# Residue replacements in a minibinder against an ATP-binding protein from Flavobacteriaceae

The most distinctive residue of this site is a tyrosine on a target helix, whose broad aromatic ring is touched by five side chains of the starting binder. The target is an ATP-binding protein from Flavobacteriaceae, and the binder is a minibinder of 63 residues. Every structure and every outcome below was computed by a structure prediction model; none was measured, and whether any of these designs really binds is unknown.

Target sequence: MEKTTQHTQSQLTKVVFYGPESTGKTTLAQTLAKQHQTQWVPEFAREYLQNKYNKTGKACEPSDIMPIAEGQMALENKQAKTSNQYLFCDTNLLETYVYARVYFPDKDFSRLKSLALSQDYDYYFLTDIDTPWEADDLRDKPNERQEMFNVFRNYLIKYDKNFCILSGDLEQRLSKVNKILQTNNYATFLKT

Starting design: SALEKAQELLELLQKAQKEGGLTKEEAKKILEDFIKKDNVSYIQKPFIRMNFKIFLNHDFGKQ

Here is the predicted structure of the unmutated complex.
């Protein structure tokens, strides 16, 4: 009976930044965590896949998806333990599921889907592709980036997630997030 | 499949690096030619570019 290890994590406001690569998710999560004196959750997949490649020389395979998902959940749970009011997540399992479906369309990820949809987040912020501070000459062409953004958006709609699109420069995006958190109401903010 | 294309690209890069070494510019040209030649779809490109970045981090991050 380790009752003292059970604490009020269910009272945290969980905020996830979700969307295509190089749309500023990491910068947003890190900056907001610092502003609110709390934790953020880095994307687990980056380190996992780099280590896999360093050891094996191989790309991400379908068999890596569930370990990545489990690692992301474990990291999120770890960071929540030392969080203060908010937890800012750089991606979540729904994003892992989108990539799994996109990259391995012939494979079954029903378990990941169930797990992803069972996770509760108070706010989904979909990061738009207009991120001049994240410009990278290796990025896809603008129309291809738009198509990937639409894929991410369509999954939020398909699974009935309420979300807010973050567009503009970093300061505009931070201001919008903080205003929504201050009012504690997606729908009220979006009407303004 | 996106996996088959990614594995093919990585093997091509690994072979080129092993046989004579690559500069980052040479590696980028291999990627660009691969995307054009192998008819990579828009949905596959992010996966291909991710694997290329992982290759660069390994082979040039150690330098």
């Amino acid at each position: 009976m380790e009752k003292t290890t059970q604490h009020t994590q269910s009272q945290l406001t969980k905020v996830v930044f979700y969307g295509p690569e190089s749309t500023g998710k990491t910068t947003l999560a890190q900056t907001l965590a610092k502003q609110h004196q709390t934790q953020w959750v880095p994307e687990f997949a980056r380190e996992y896949l780099q280590n896999k490649y360093n050891k094996t020389g191989k790309a991400c395979e379908p068999s890596d998806i569930m370990p990545i998902a489990e690692g992301q959940m474990a990291l999120e749970n770890k960071q929540a333990k030392t969080s203060n009011q908010y937890l800012f997540c750089d991606t979540n399992l729904l994003e892992t599921y989108v990539y799994a479906r996109v990259y391995f369309p012939d494979k079954d990820f029903s378990r990941l889907k169930s797990l992803a949809l069972s996770q509760d987040y108070d706010y989904y912020f979909l990061t738009d592709i207009d991120t001049p501070w994240e410009a990278d000459d290796l990025r896809d062409k603008p129309n291809e980036r738009q198509e990937m953004f639409n894929v991410f958006r369509n999954y939020l709609i398909k699974y009935d997630k309420n979300f807010c699109i973050l567009s503009g420069d970093l300061e505009q995006r931070l201001s919008k997030v903080n205003k929504i958190l201050q009012t504690n109401n997606y729908a009220t903010f979006l009407k303004t | 499949s996106a996996l088959e294309k990614a594995q093919e690209l990585l093997e091509l890069l690994q072979k080129a690096q092993k046989e004579g070494g690559l500069t980052k510019e040479e590696a980028k040209k291999i990627l660009e030619d691969f995307i054009k030649k192998d008819n990579v779809s828009y949905i596959q490109k992010p996966f291909i570019r991710m694997n290329f970045k992982i290759f660069l981090n390994h082979d040039f991050g150690k330098q």

That tyrosine is target Y53. In the starting model, binder L10 and Q14 reached it from helix 1, and I54, F55 and H58 from helix 3. Further along helix 3, binder F47 lay against target C60, Y103 and F104, while I43 touched target V102. At the acidic edge of the site, binder K45 and R49 formed salt bridges with target E144 and D140, and Y42 lay against target E144 and E147. Each variant below was made from the working design, meaning the best design so far, and was compared with it.

1. The first variant carried a single replacement, F47R, in helix 3. It ranked far worse, so the starting design remained the working design. The phenylalanine had rested on target C60, Y103 and F104; for the arginine, the model gave no placement that could be trusted. A likely reason is that a charged side chain is poorly suited to a spot where an aromatic one had been packed among largely nonpolar neighbors.

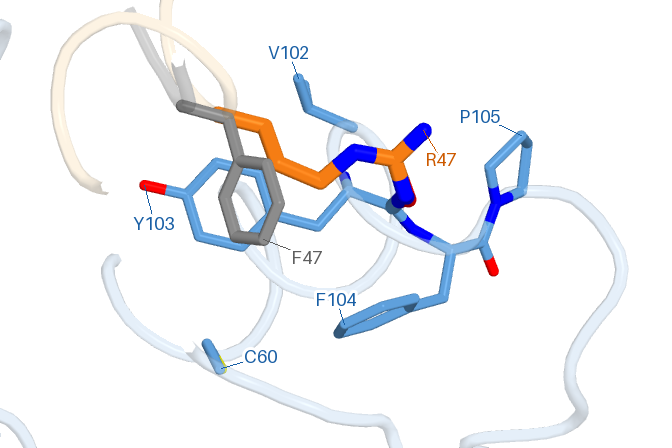
Close-up of F47R, with the old side chain in gray, the new one in orange and target residues C60, V102, Y103, F104 and P105 in blue. Dashes in these pictures mark polar contacts in a single prediction; some don't hold up in repeat predictions, and the text doesn't count them.

2. The next variant was K53H/I54F/H58K/D59Y, four replacements near the end of helix 3. Predicted binding was far weaker, and the working design was unchanged. F54 kept all the contacts of I54, with target L49, Q50 and Y53 and a backbone hydrogen bond to Q50. K58 still lay on target Y53 and N54 and added a hydrogen bond to the backbone of N54. H53 made only slight contact with target Q50 and D136, and position 59 had no steady contact before or after. In helix 1, L10 lost its contacts with target Y53 and A59. The contacts at the replaced positions do not explain so large a drop.

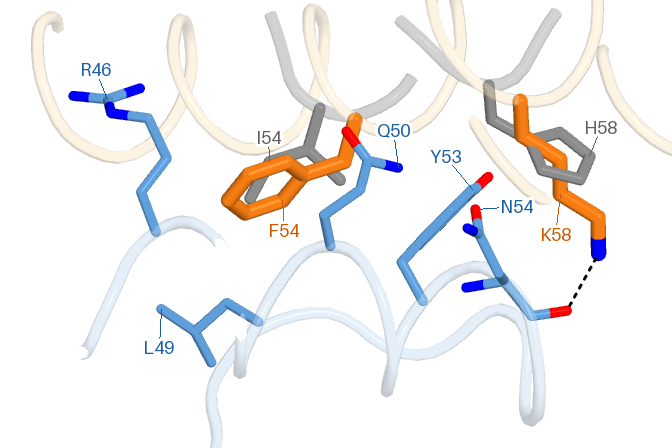
Close-up of I54F and H58K, with target residues R46, L49, Q50, Y53 and N54.

3. L3V/L10Y/Y42E/F47N divided its replacements between helices 1 and 3. The combination was predicted to be severely damaging and was not carried forward. V3 kept the contacts of L3 with target E61 and F104, and Y10 touched target G57 and K58 as well as Y53 and A59. On helix 3, N47 kept only target Y103 of its three partners, and E42 had no steady contact where Y42 had met target E144 and E147. Repulsion between E42 and those two acids may have contributed, though the four replacements cannot be separated.

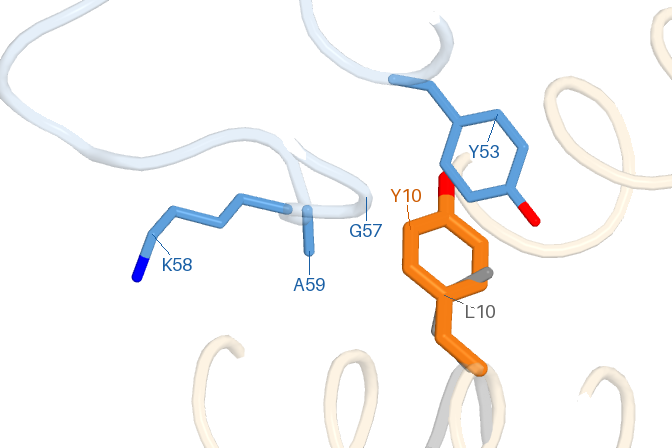
Close-up of L10Y, with target residues Y53, G57, K58 and A59.

4. In Y42D/R49A/F52M/F55V, all four replacements fell on helix 3. This variant ranked far worse, leaving the starting design in place. Y42 had touched target E144 and E147, R49 had paired with target D140 and lain on L138, and F55 had covered target Y53; F52 had no steady contact. None of the new side chains was placed with confidence. Loss of the positive charge at 49 beside an acidic partner is one plausible contributor among four changes.

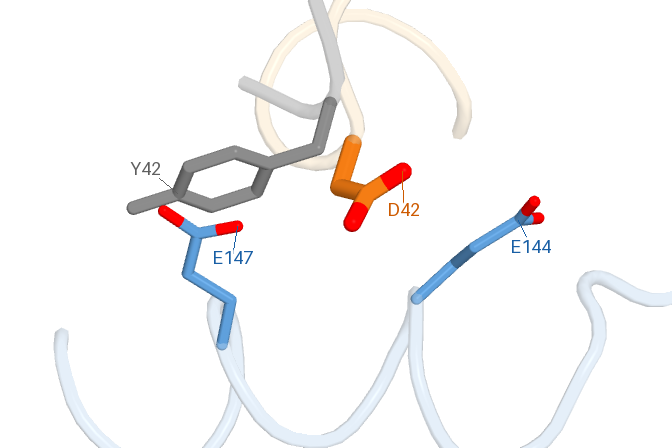
Close-up of Y42D, with target residues E144 and E147.

5. F47V returned to position 47 with a smaller nonpolar side chain. On its own, it was predicted to weaken binding greatly, and the working design stood. The valine kept contact with target Y103, to which its backbone also formed a hydrogen bond, but contact with C60 and F104 was gone. Nearby, binder R49 gained a salt bridge with target E21, while N51 lost its contact with A59. Valine is probably too small to fill the space that phenylalanine had occupied.

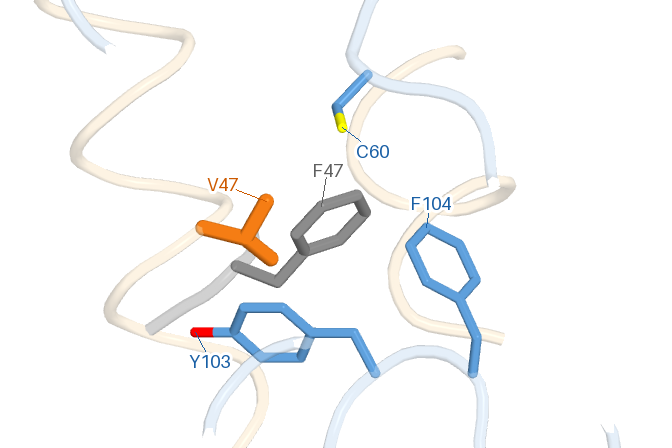
Close-up of F47V, with target residues C60, Y103 and F104.

6. L10F/F47G/F55G/H58N combined one change in helix 1 with three in helix 3. Its rank was far worse, and nothing was carried forward. The original side chains had covered target Y53 from positions 10, 55 and 58, and target C60, Y103 and F104 from position 47. No replacement received a reliable position. Glycine has no side chain to pack, so the two glycines may account for much of the loss, but the set does not isolate them.

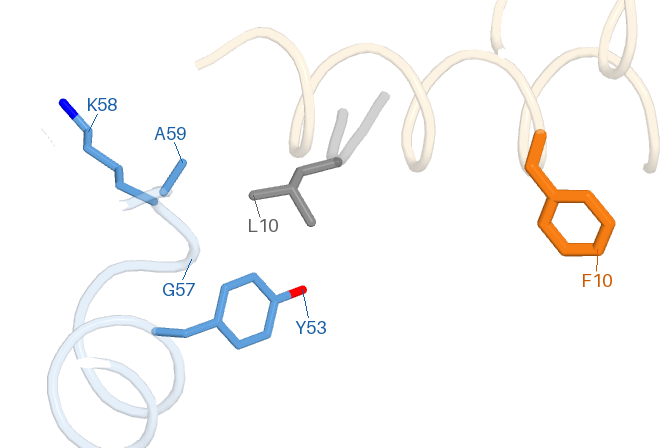
Close-up of L10F, with the variant laid onto the earlier design's pose and target residues Y53, G57, K58 and A59.

7. F55E tested position 55 alone. Predicted binding was far weaker, and the starting design was kept. F55 had lain on target Y53, one aromatic ring against another; the model could not place the glutamate dependably. The likely cause is the exchange of a nonpolar ring for a charged side chain at an aromatic contact.

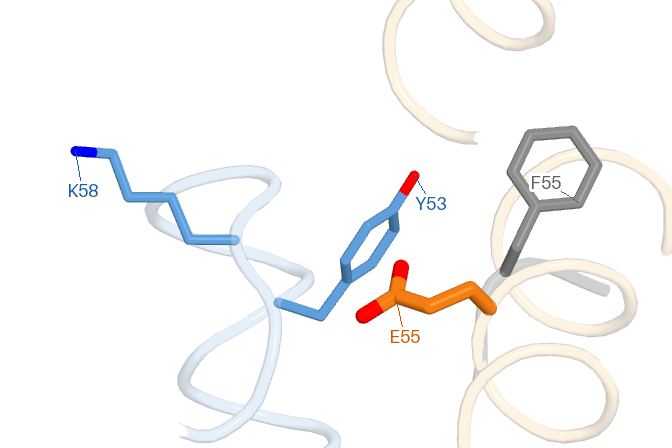
Close-up of F55E, with the variant laid onto the earlier design's pose and target residues Y53 and K58.

8. A16K/V40I/I43L/I54L mixed changes of charge and shape. Together they were predicted to be highly damaging, so the working design did not change. L43 exchanged target V102 for E147, M148 and V151, while L54 kept the contacts of I54 and added A59. Positions 16 and 40 had no steady target contact in either design. Elsewhere, binder L10 no longer touched target Y53 or A59. The contacts at 43 and 54 looked no poorer than before, and the cause remains unresolved.

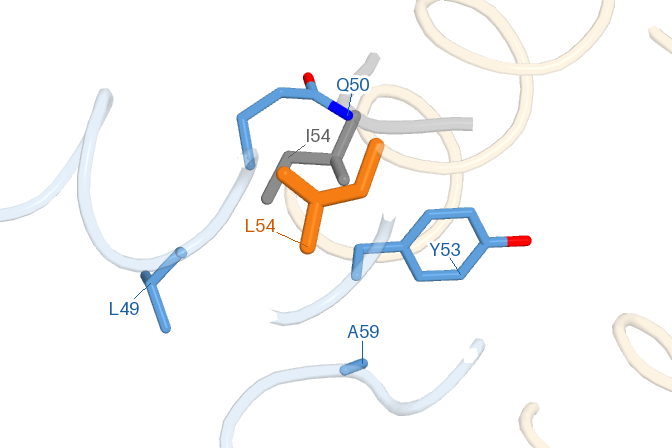
Close-up of I54L, with target residues L49, Q50, Y53 and A59.

9. Q14V/I43S/K53W/I54Q altered polarity at several points. This variant ranked far worse and was set aside. Q14 had hydrogen-bonded to target Y53 and to the backbone of G57, I43 had touched V102, and I54 had lain among L49, Q50 and Y53; K53 had no steady contact. The model was unsure of the position of every new side chain. Polar groups at 43 and 54, where nonpolar ones had packed, may have contributed.

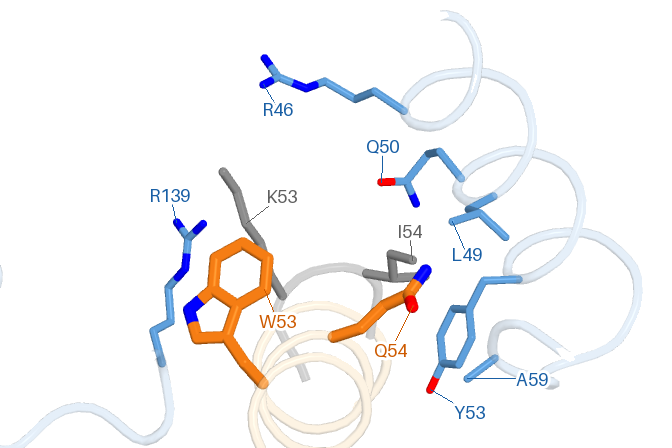
Close-up of I54Q and K53W, with target residues R46, L49, Q50, Y53, A59 and R139.

10. I43Y/F47E/I54N/H58W replaced four contact residues of helix 3. Predicted binding was again much weaker, and the starting design remained the reference. The side chains removed had touched target V102 from 43, C60, Y103 and F104 from 47, and Y53 from both 54 and 58. Their successors had no dependable placement. The negative charge at 47 probably suited its largely nonpolar surroundings badly, although its share of the effect is unknown.

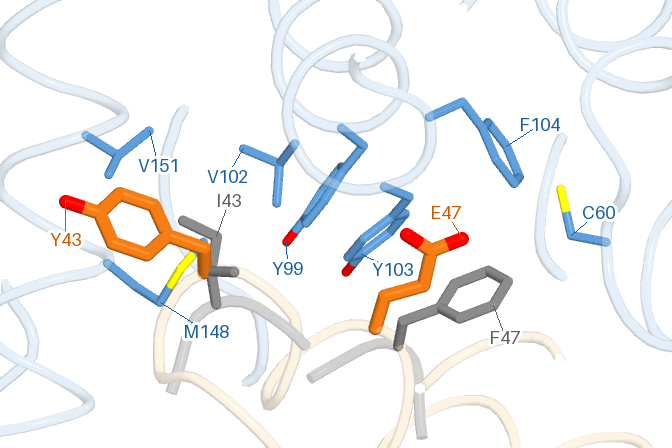
Close-up of I43Y and F47E, with the variant laid onto the earlier design's pose and target residues C60, Y99, V102, Y103, F104, M148 and V151.

11. A6L/I43V/K45F/R49I left two fewer positive charges on helix 3. The result ranked far worse, and the working design was retained. K45 had formed a salt bridge with target E144 and R49 one with D140; I43 had touched V102, and A6 had only grazed A59. None of the four new residues was positioned with confidence. Losing both charge pairs is a reasonable partial explanation.

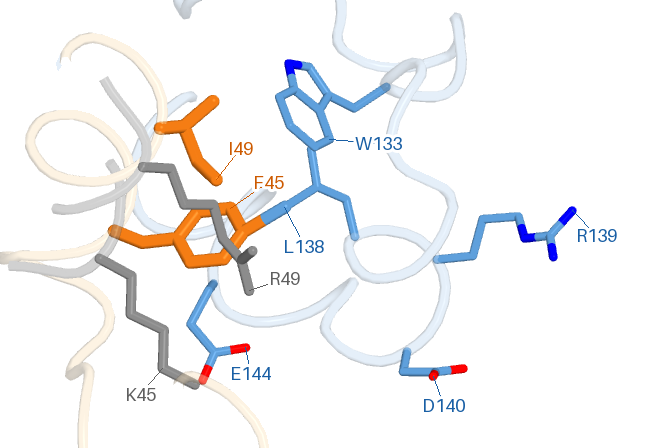
Close-up of R49I and K45F, with target residues W133, L138, R139, D140 and E144.

12. Q14G was a single replacement in helix 1. It was predicted to weaken binding, though not as drastically as the variants before it, and was not adopted. Q14 had hydrogen-bonded to target Y53 and to the backbone of G57, whereas G14 made no steady contact. The loss probably reflects the missing polar side chain.

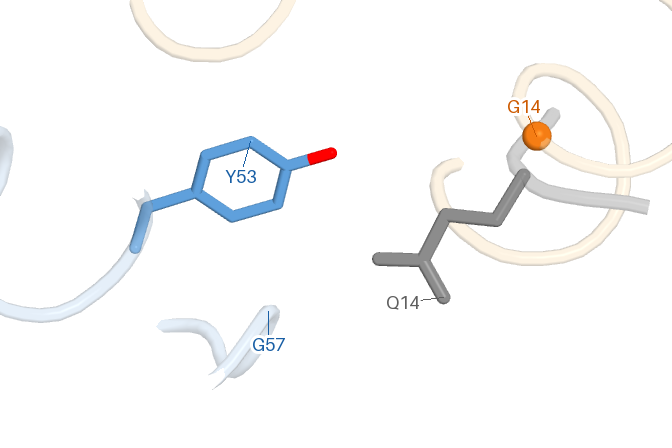
Close-up of Q14G, with target residues Y53 and G57.

13. L3A/Y42I/I43L/K53R joined one replacement in helix 1 to three in helix 3. It ranked better and became the new working design. A3 kept target F104 but gave up E61. I42 touched target N143 as well as E144 and E147, and L43 added E147 and V151 to V102. R53 lay on target L138 and hydrogen-bonded to its backbone, where K53 had no steady contact. The salt bridge between binder K45 and target E144 was lost. Wider nonpolar contact from position 43 may have helped, but the gain belongs to the set.

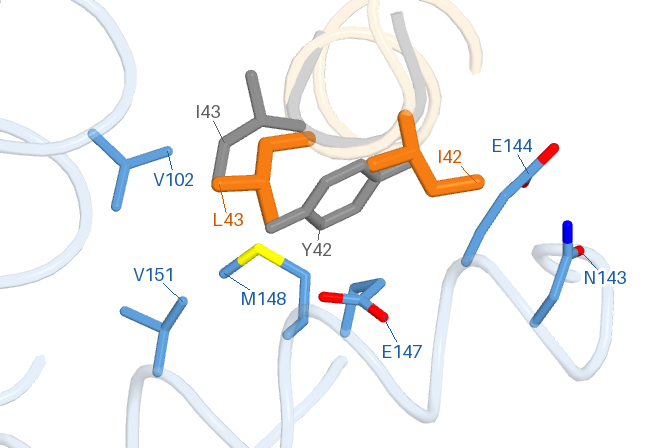
Close-up of I43L and Y42I, with target residues V102, N143, E144, E147, M148 and V151.

14. D38N removed a negative charge from a binder loop. Predicted binding was essentially unchanged, so the replacement was tolerated but not carried forward. Neither D38 nor N38 had a steady target contact, which fits the neutral result. Some contacts shifted elsewhere: the salt bridge between K45 and target E144 returned, while I42 lost N143.

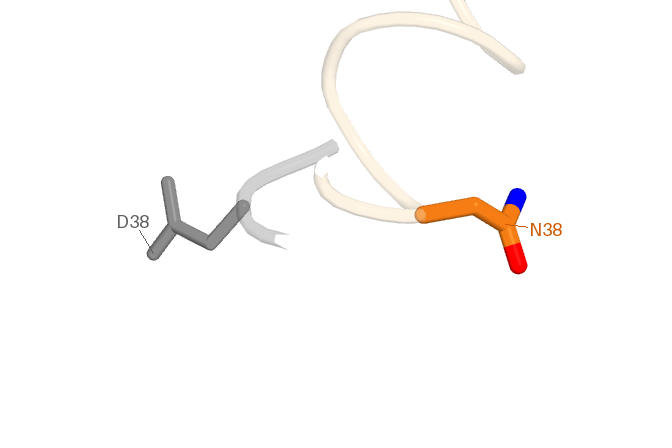
Close-up of D38N, with the old binder laid onto the new pose and no target residue close enough to be drawn.

15. Q7L/R49M/F55Y/H58N spanned helices 1 and 3. The variant was predicted to be severely damaging, and the working design from variant 13 was kept. There, Q7 hydrogen-bonded to the backbone of target A59, R49 formed a salt bridge with E144, and F55 and H58 lay on Y53. The new side chains could not be placed reliably. Removing the charge of R49 may have cost its pairing with E144, but three other changes came with it.

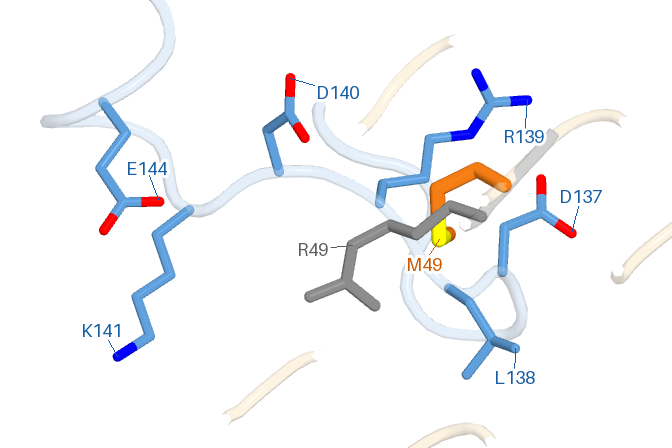
Close-up of R49M, with target residues D137, L138, R139, D140, K141 and E144.

16. A3R/A6S/F47L/N51L introduced both polar and nonpolar side chains. It ranked far worse, and the working design held. R3 gained a salt bridge with target E61, and S6 a hydrogen bond to Y103. L51 stayed on A59, while L47 touched Y99, V102 and Y103 but not C60. Binder Q14 lost its hydrogen bond to the backbone of G57. The absence of an aromatic ring at 47 may have mattered; the new contacts at 3 and 6 clearly did not rescue the set.

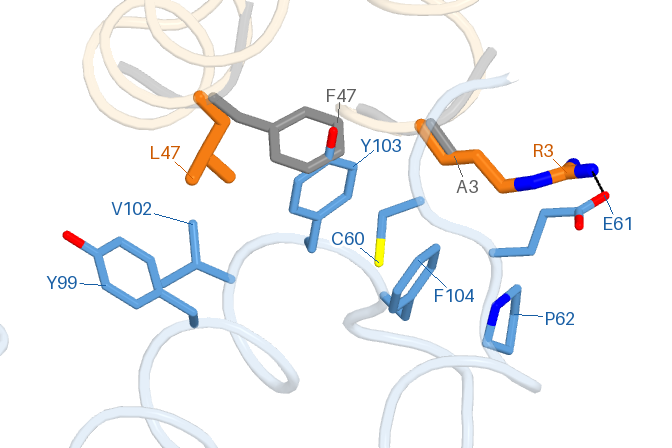
Close-up of A3R and F47L, with target residues C60, E61, P62, Y99, V102, Y103 and F104.

17. I54L was tried alone on the working design. It was predicted to be advantageous and was carried forward. L54 kept the same partners as I54, target L49, Q50 and Y53, along with the backbone hydrogen bond to Q50. Elsewhere, binder N51 gained a hydrogen bond to the backbone of C60, and K28 came to rest on D137. Both side chains are nonpolar and equal in size, so the contacts at 54 do not explain the gain; a subtler difference in fit is possible.

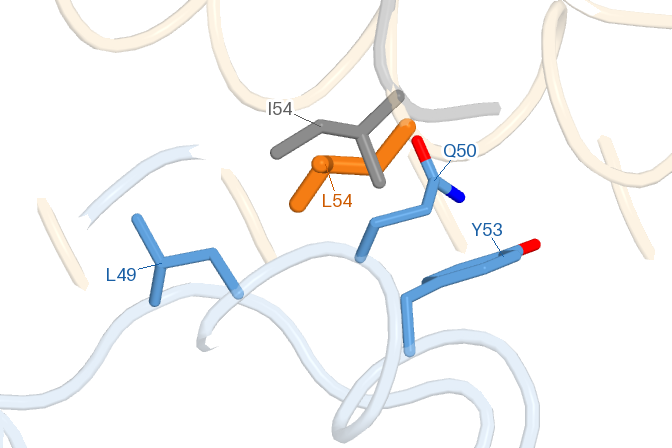
Close-up of I54L, with target residues L49, Q50 and Y53.

The last variant was the best overall, and its predicted binding was far stronger than that of the starting design. It differs from the start by L3A, Y42I, I43L, K53R and I54L.

Final design: SAAEKAQELLELLQKAQKEGGLTKEEAKKILEDFIKKDNVSILQKPFIRMNFRLFLNHDFGKQ

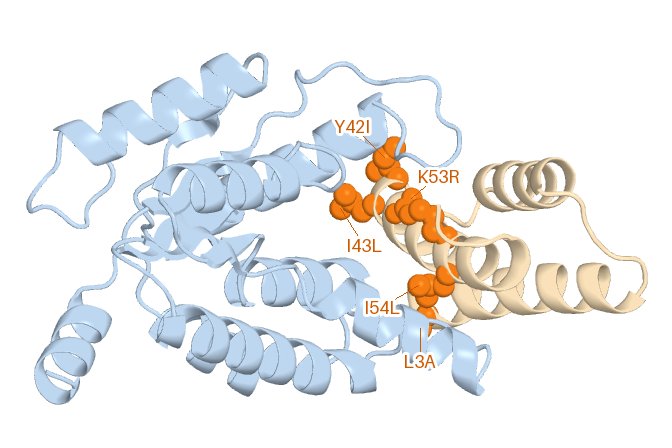
The whole final complex, with the target in pale blue, the binder in pale orange and the side chains that differ from the start as orange spheres.

**What this target wants from a binder**

The predictions favor a binder whose third helix carries most of the interface, with support from the first. The clearest requirement is phenylalanine at position 47, against target C60, Y103 and F104: arginine and valine each failed alone, and asparagine, glycine, glutamate and leucine failed within sets. Phenylalanine is also favored at 55, against target Y53. Glutamate was strongly unfavorable there by itself, while valine, glycine and tyrosine appeared only in losing sets.

Position 54 favors a nonpolar side chain, and leucine improved on isoleucine when tested alone in the later design. The same replacement also sat in a losing set, so its benefit may depend on its surroundings. At 14, glutamine is preferred to glycine for its hydrogen bonds to target Y53 and G57.

Other lessons are less certain because the edits came together. Isoleucine at 42, leucine at 43 and arginine at 53 belonged to a winning set, although leucine at 43 also appeared in a losing one. Acidic residues at 42, facing target E144 and E147, occurred only in losing sets. Keeping arginine at 49 is prudent near target D140 and E144, since every set that removed it fell sharply. The loop position 38 appears free to vary, at least between aspartate and asparagine. Above all, the predictions advise against placing charge or small side chains where the binder's aromatic rings meet the target, and against judging a replacement by its contact pattern alone.